Client: The target is OTU domain-containing protein 3, with this sequence: MARRKSSEKCNQQQKPSTLKQKNKANSDDENFTCFKDQLKAMGLTLREIQGDGNCLFRALNDQLEGHTRNHLKYRFETVQYMKEHRSDFEPFVEDDIPFDQHLHNLGQPGTYAGNDAIVAFAKLHELVIVIHQLNTPLWQVKGTDKPNATELHLSYHNGDHYNSVRKIGDNTQGPASIRLAVSQHEV

The starting minibinder is: MAFSFEFIAPNASKEEFKKYVKQLKKDGFIIEHIFEENGEYIARIIAKKGKELPFSLESLLKLQ

Folding the sequences together gives this model.
Amino acid sequence: MARRKSSEKCNQQQKPSTLKQKNKANSDDENFTCFKDQLKAMGLTLREIQGDGNCLFRALNDQLEGHTRNHLKYRFETVQYMKEHRSDFEPFVEDDIPFDQHLHNLGQPGTYAGNDAIVAFAKLHELVIVIHQLNTPLWQVKGTDKPNATELHLSYHNGDHYNSVRKIGDNTQGPASIRLAVSQHEV
Amino acid sequence: MAFSFEFIAPNASKEEFKKYVKQLKKDGFIIEHIFEENGEYIARIIAKKGKELPFSLESLLKLQ
């Protein structure tokens, strides 16, 4: 064994099934820790959102109001906006079903919401949505060109979940009120 | 309708940012401007009509 002596270390590796689970658990734990460290470097932290098909709208609700009780209202308003702006959103739907069926599905509680919902929400509320991901550049979805528009900050995890991003120490039941360090460099 | 997005790569090297921009062009996005602000690279992105879909954040996870 050119790179390592394993004779002594075999006793330390006495749980093969635990090792396999440990490798997956360590990778997930390390990724989540790294993500928190990435946000911490920006003065930010995660507020965890329930892992259900409503997480996008719950996270947006938390960004705006500091709670998730109105998430179904936000889902409904977003769907209504897309109905009223059909020509702007129909080209976004790539799932080979009719647009009206797509919107009906999106209007159902628990339905996974995609990037079209994010764009519609940003436009409806005339704000910017910022998406954070581990070791990934930020996306800003601008629903308006107005200077100093409100920013909503979400974190995107494992390709299927959103959490709310808050300032470190923010335990309030109010708006997150975050601005990117880049956009904050005014003179 | 075209949507305007900003792609910001905090702490990215110039070469890493170039790779991201190359992938965005391959995905059908139009790069309107590239600029640097406070040591960070920023691309302002416009999709053409019929290519105005915001790309999945998952596709960016596959870069590099």

Consultant: All structures and binding outcomes here are computed predictions, not measurements.

Client: What does F5→Q + F55→S do to the binder?

Consultant: Computed binding goes down. F5, on the first strand, lies against the target's V119, W139 and V141, while F55, in a loop, meets W139 and makes a backbone hydrogen bond to target N115. The mutant has no reliable pose. Polar side chains probably cover this hydrophobic patch poorly, though neither substitution can be blamed alone.

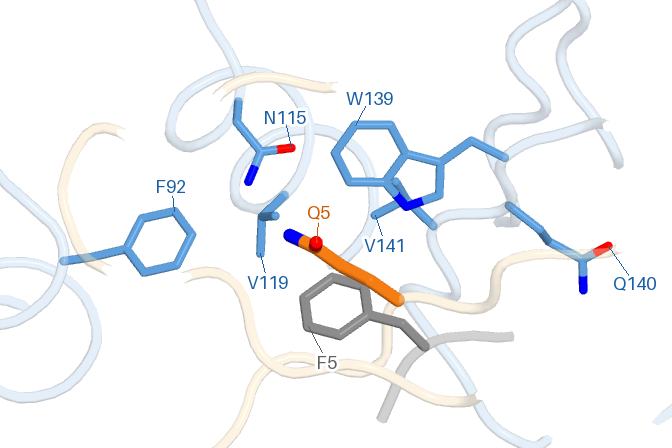
F5→Q near target V119, W139 and V141, with the old side chain gray, the new one orange and target residues blue. The close-ups each come from a single predicted structure, whose polar contacts are dashed; the text goes by what most predictions agree on, which may be fewer bonds.

Client: How about L24→W + I42→F + L57→W?

Consultant: Together they are predicted to diminish binding. L24 in the first helix touches target W139, I42 in the third strand grazes target V182, and loop residue L57 sits among the target's I131, Q133, W139 and Y156. The larger rings may crowd these sites, but the mutant's placement is too uncertain to tell.

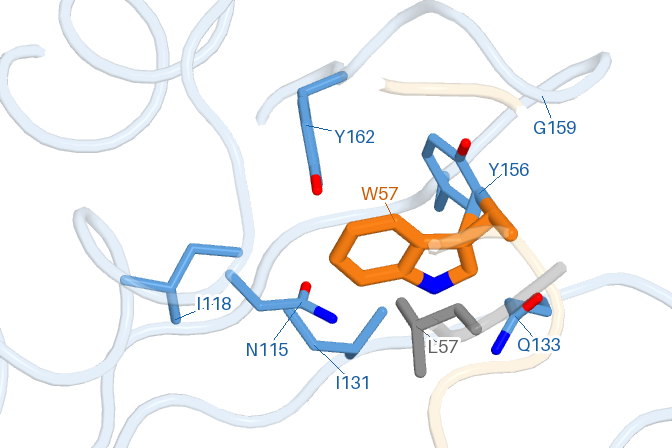
L57→W beside target I131, Q133 and Y156.

Client: And I46→V?

Consultant: Computed binding stays about level. This third-strand residue has no consistent target contact, so losing a methyl group plausibly matters little. The mutant's pose is uncertain.

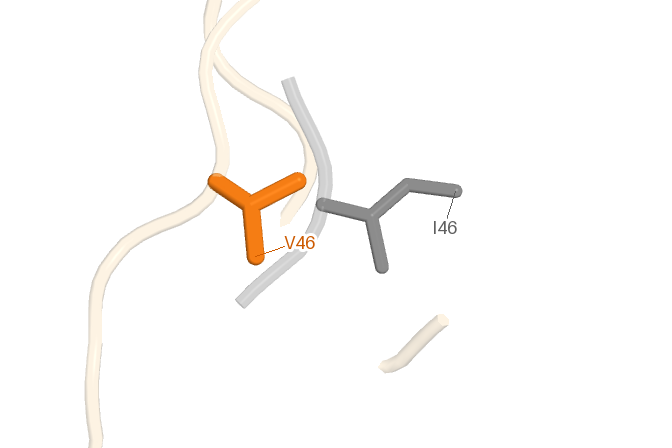
I46→V, with no target residue near enough to draw.

Client: What happens with A9→V + F55→W?

Consultant: Predicted binding hardly moves. V9 keeps alanine's first-strand contact with target P137. W55 still meets the target's N115 and W139, and reaches I118, Y156 and, through a backbone hydrogen bond, Q133. A larger aromatic seems to fit, but the extra contacts bring no net gain.

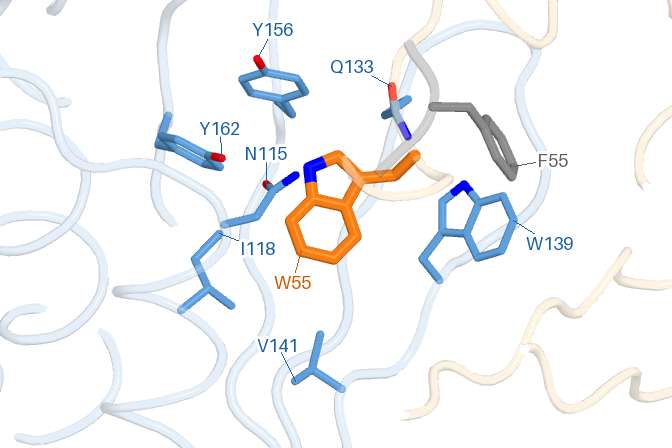
F55→W near target N115, I118, W139 and Y156, with the old binder laid onto the new pose.

Client: What about Y20→V?

Consultant: That is predicted to diminish binding. Y20, in the first helix, rests against target P137, and aromatic rings pair well with proline. Valine is probably too short to do the same, although no trustworthy pose confirms it.

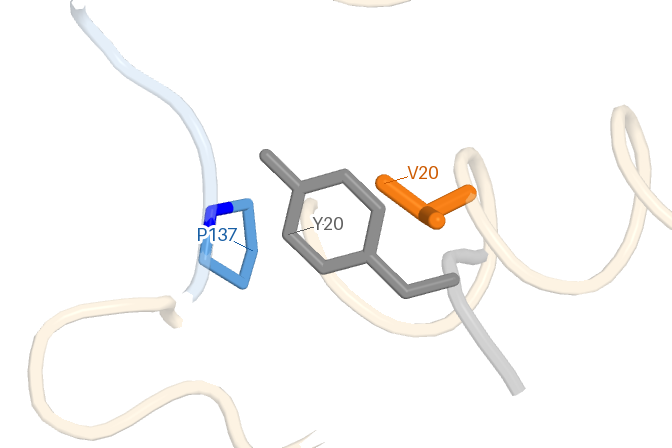
Y20→V beside target P137.

Client: How does E52→M + L57→M fare?

Consultant: Computed binding is much the same. In the binder's loop, E52 has no lasting contact, whereas M52 reaches target F92 and V119. M57 keeps target W139 but loses leucine's contacts with I131, Q133 and Y156. The gain and loss may cancel.

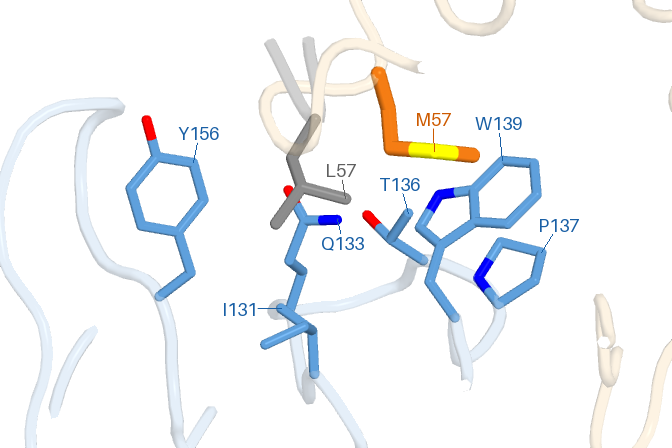
L57→M near target I131, Q133, W139 and Y156.

Client: And F5→Y + F7→L + S56→N?

Consultant: They leave predicted binding essentially unchanged. Y5 holds the target's W139 and V141 but loses V119. On the same strand, L7 meets target P137 and W139 as phenylalanine does. Loop residue 56 gives up a faint contact with target N115. Positions 5 and 7 appear to accept other large, mostly hydrophobic side chains.

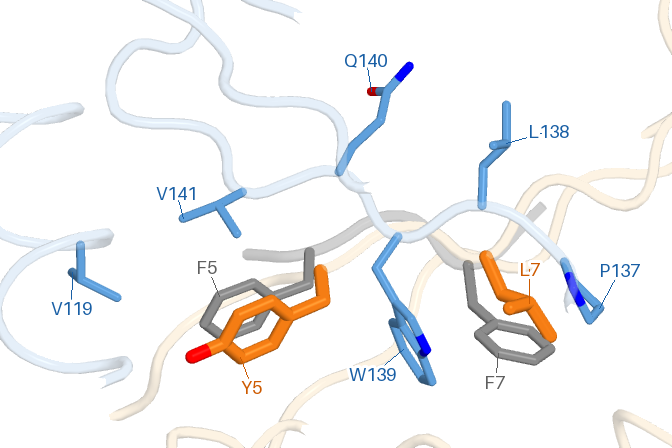
F5→Y + F7→L near target V119, P137, W139 and V141.

Client: What does L53→R do?

Consultant: Computed binding holds roughly steady. L53 sits in the loop against target F92. Arginine changes the chemistry sharply, but the model cannot place the mutant with confidence, so its contacts are unknown.

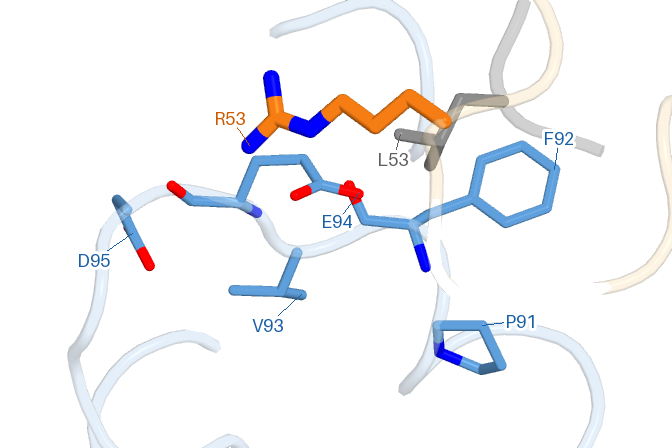
L53→R near target P91, F92 and E94, with the mutant laid onto the earlier design's pose.

Client: And L53→A?

Consultant: There is little change in predicted binding, and again no dependable pose. Since both a long charged residue and a small one are tolerated, leucine's contact with target F92 probably contributes little here.

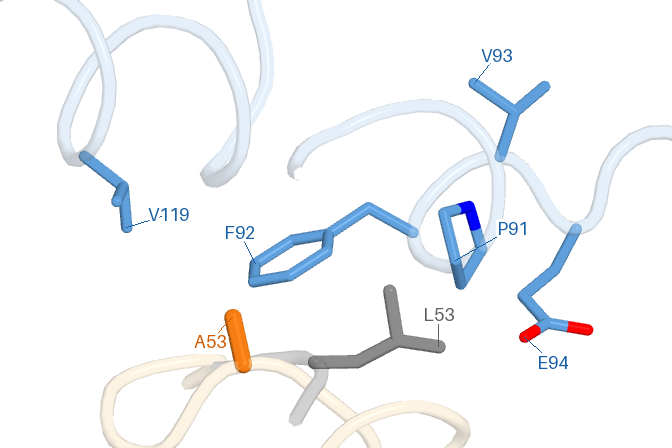
L53→A near target F92 and V119, with the mutant laid onto the earlier design's pose.

Client: What about F5→Q + F55→Q?

Consultant: Down goes computed binding, and the pose is unresolved. Both phenylalanines border target W139. Glutamine is longer than serine at position 55 but still polar, which again suggests that this patch prefers hydrophobic cover. Position 5 changes too, so their effects remain entangled.

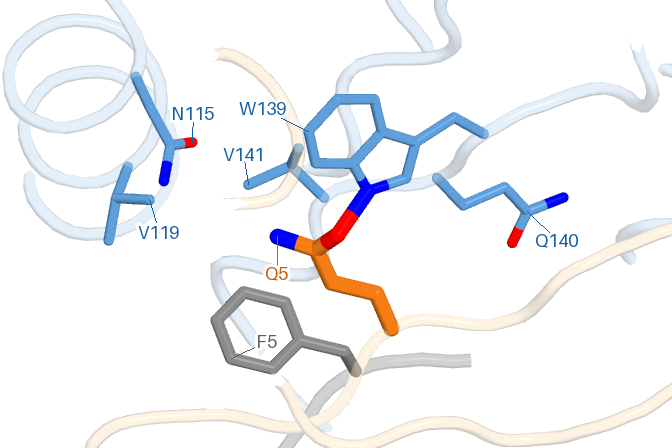
F5→Q near target V119, W139 and V141.

Client: How does L24→A + E40→A come out?

Consultant: Predicted binding is about even. L24 touches target W139, and E40, on the third strand, touches target V182. Neither full side chain seems essential, though the alanines' contacts cannot be read from the uncertain pose.

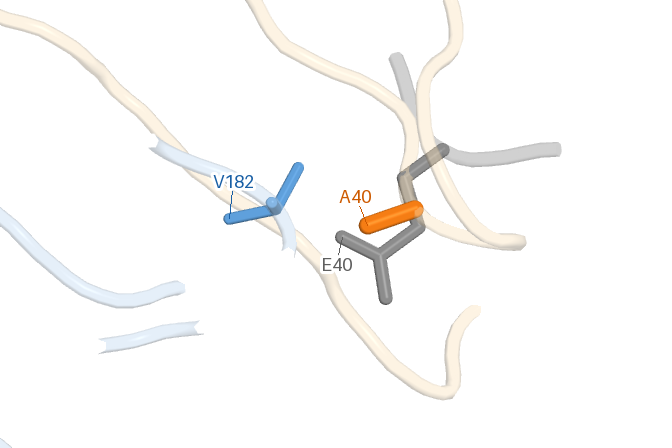
E40→A beside target V182.

Client: And F3→L + F55→K?

Consultant: This pair is predicted to diminish binding. F3, early in the first strand, meets the target's F92, V119 and K123. Lysine replaces the ring at 55 with a charge, a likely mismatch beside target W139. With no clear pose, that remains an inference.

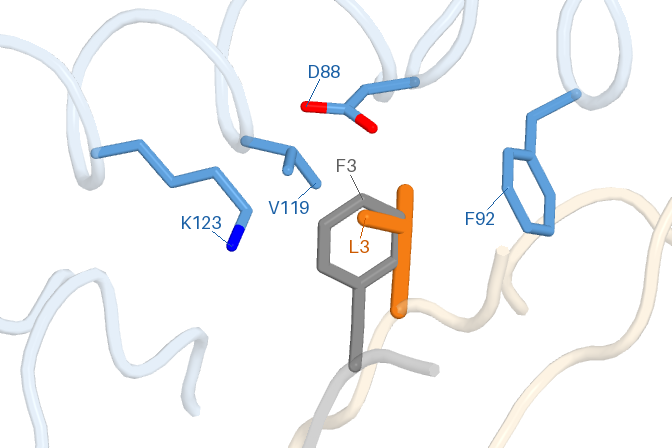
F3→L near target D88, F92, V119 and K123.

Client: What happens with E6→Y + E40→F?

Consultant: Computed binding goes down. E6, on the first strand, pairs backbones with target Q140 and forms a salt bridge with target K142, while E40 lies against target V182. Tyrosine cannot make that bridge, and either ring could be too bulky. No credible pose separates these explanations.

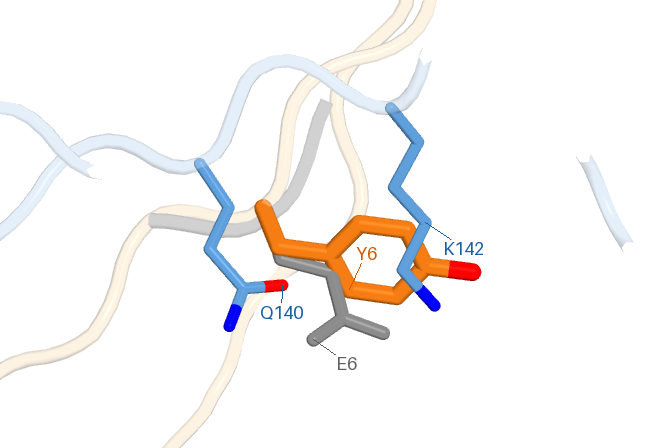
E6→Y beside target Q140 and K142.

Client: How about E37→R + I45→V?

Consultant: Computed binding goes up, and this mutant becomes the current lead. On the second strand, R37 only brushes target V182, as glutamate does. On the third, V45 keeps isoleucine's contact with target W139. Binder R44 is no longer close to the like-charged target K142, which may help, but the substituted residues' own contacts do not explain the gain.

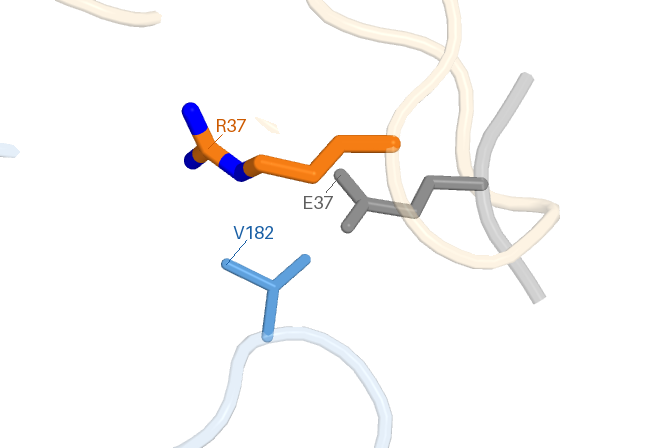
E37→R beside target V182.

Client: What does F3→L + E15→K + E40→A do to the current lead?

Consultant: It is predicted to boost binding greatly, and all three substitutions carry forward. In the design it replaces, F3 meets the target's D88, F89, F92, V119 and K123; L3 keeps only F92 and V119. Position 15, in the first helix, has no regular contact either way, and A40 still touches target V182.

Elsewhere, binder N38 gains contact with target A181 and a hydrogen bond to the backbone of target Q184, and binder A47 reaches target F92. Smaller side chains may let the binder settle differently, but no single substitution can take the credit. The tolerance of L3 here does point toward K55 as the trouble in their earlier pairing.

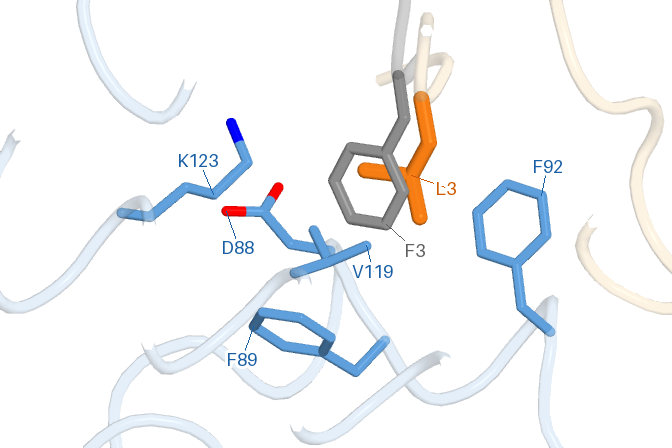
F3→L near target D88, F89, F92, V119 and K123.

Client: And E6→N?

Consultant: Computed binding goes up sharply, making this the current lead. N6 keeps glutamate's backbone pairing and additional hydrogen bond with target Q140, and now nestles against that residue, giving up the salt bridge and contact with target K142.

Binder I8 gains target S183, Y20 hydrogen-bonds to the backbone of target N135, and S56 hydrogen-bonds to target N115. Binder L3 loses target V119, while R37 loses both its hydrogen bond to target V182's backbone and its unfavorable closeness to K142. A compact polar residue may seat the strand better. The salt bridge is evidently dispensable, so bulk becomes the likelier problem with E6→Y + E40→F.

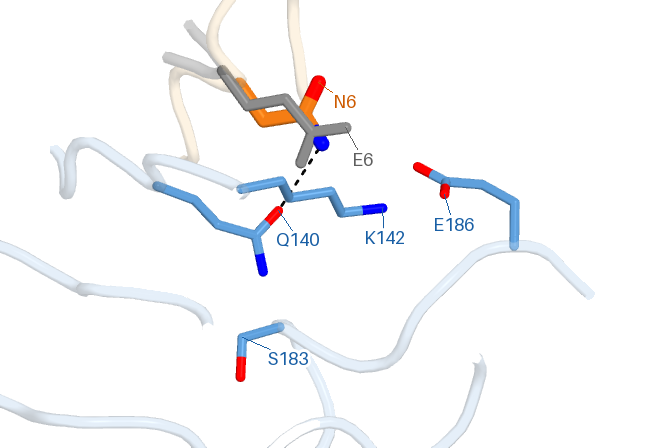
E6→N near target Q140, K142 and S183.

Client: Which design is best overall?

Consultant: That last mutant, which carries F3→L + E6→N + E15→K + E37→R + E40→A + I45→V. It has a confidently modelled interface and far better predicted binding than the start. Its sequence is: MALSFNFIAPNASKKEFKKYVKQLKKDGFIIEHIFERNGAYIARVIAKKGKELPFSLESLLKLQ

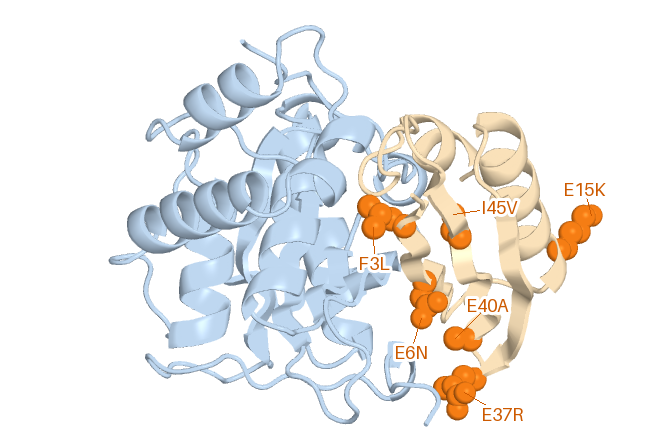
The whole final complex, with the target pale blue, the binder pale orange and side chains that differ from the start as orange spheres.

Client: What does this target want from a binder?

Consultant: The predictions favor a strand that pairs with the target's L138 and Q140 through the backbones of binder residues 8 and 6, with hydrophobic cover around target W139. Binder F5, F7, L24, V45, F55 and L60 all contribute to that cover. Positions 5 and 55 appear to want aromatics, with tyrosine tolerated at 5 and tryptophan at 55, while 7 accepts leucine.

They also favor tyrosine at binder position 20 against target P137, and asparagine at 6 beside target Q140. Leucine at 3 against target F92 and alanine at 40 against target V182 fit well, although their benefit appears only in combination. Binder positions 46 and 53 look permissive in the starting design.

The predictions argue against shrinking Y20 to valine. Less certainly, since these substitutions come in groups, they disfavor glutamine at 5, polar or charged residues at 55, and adding large rings at 6 and 40 or at 24, 42 and 57.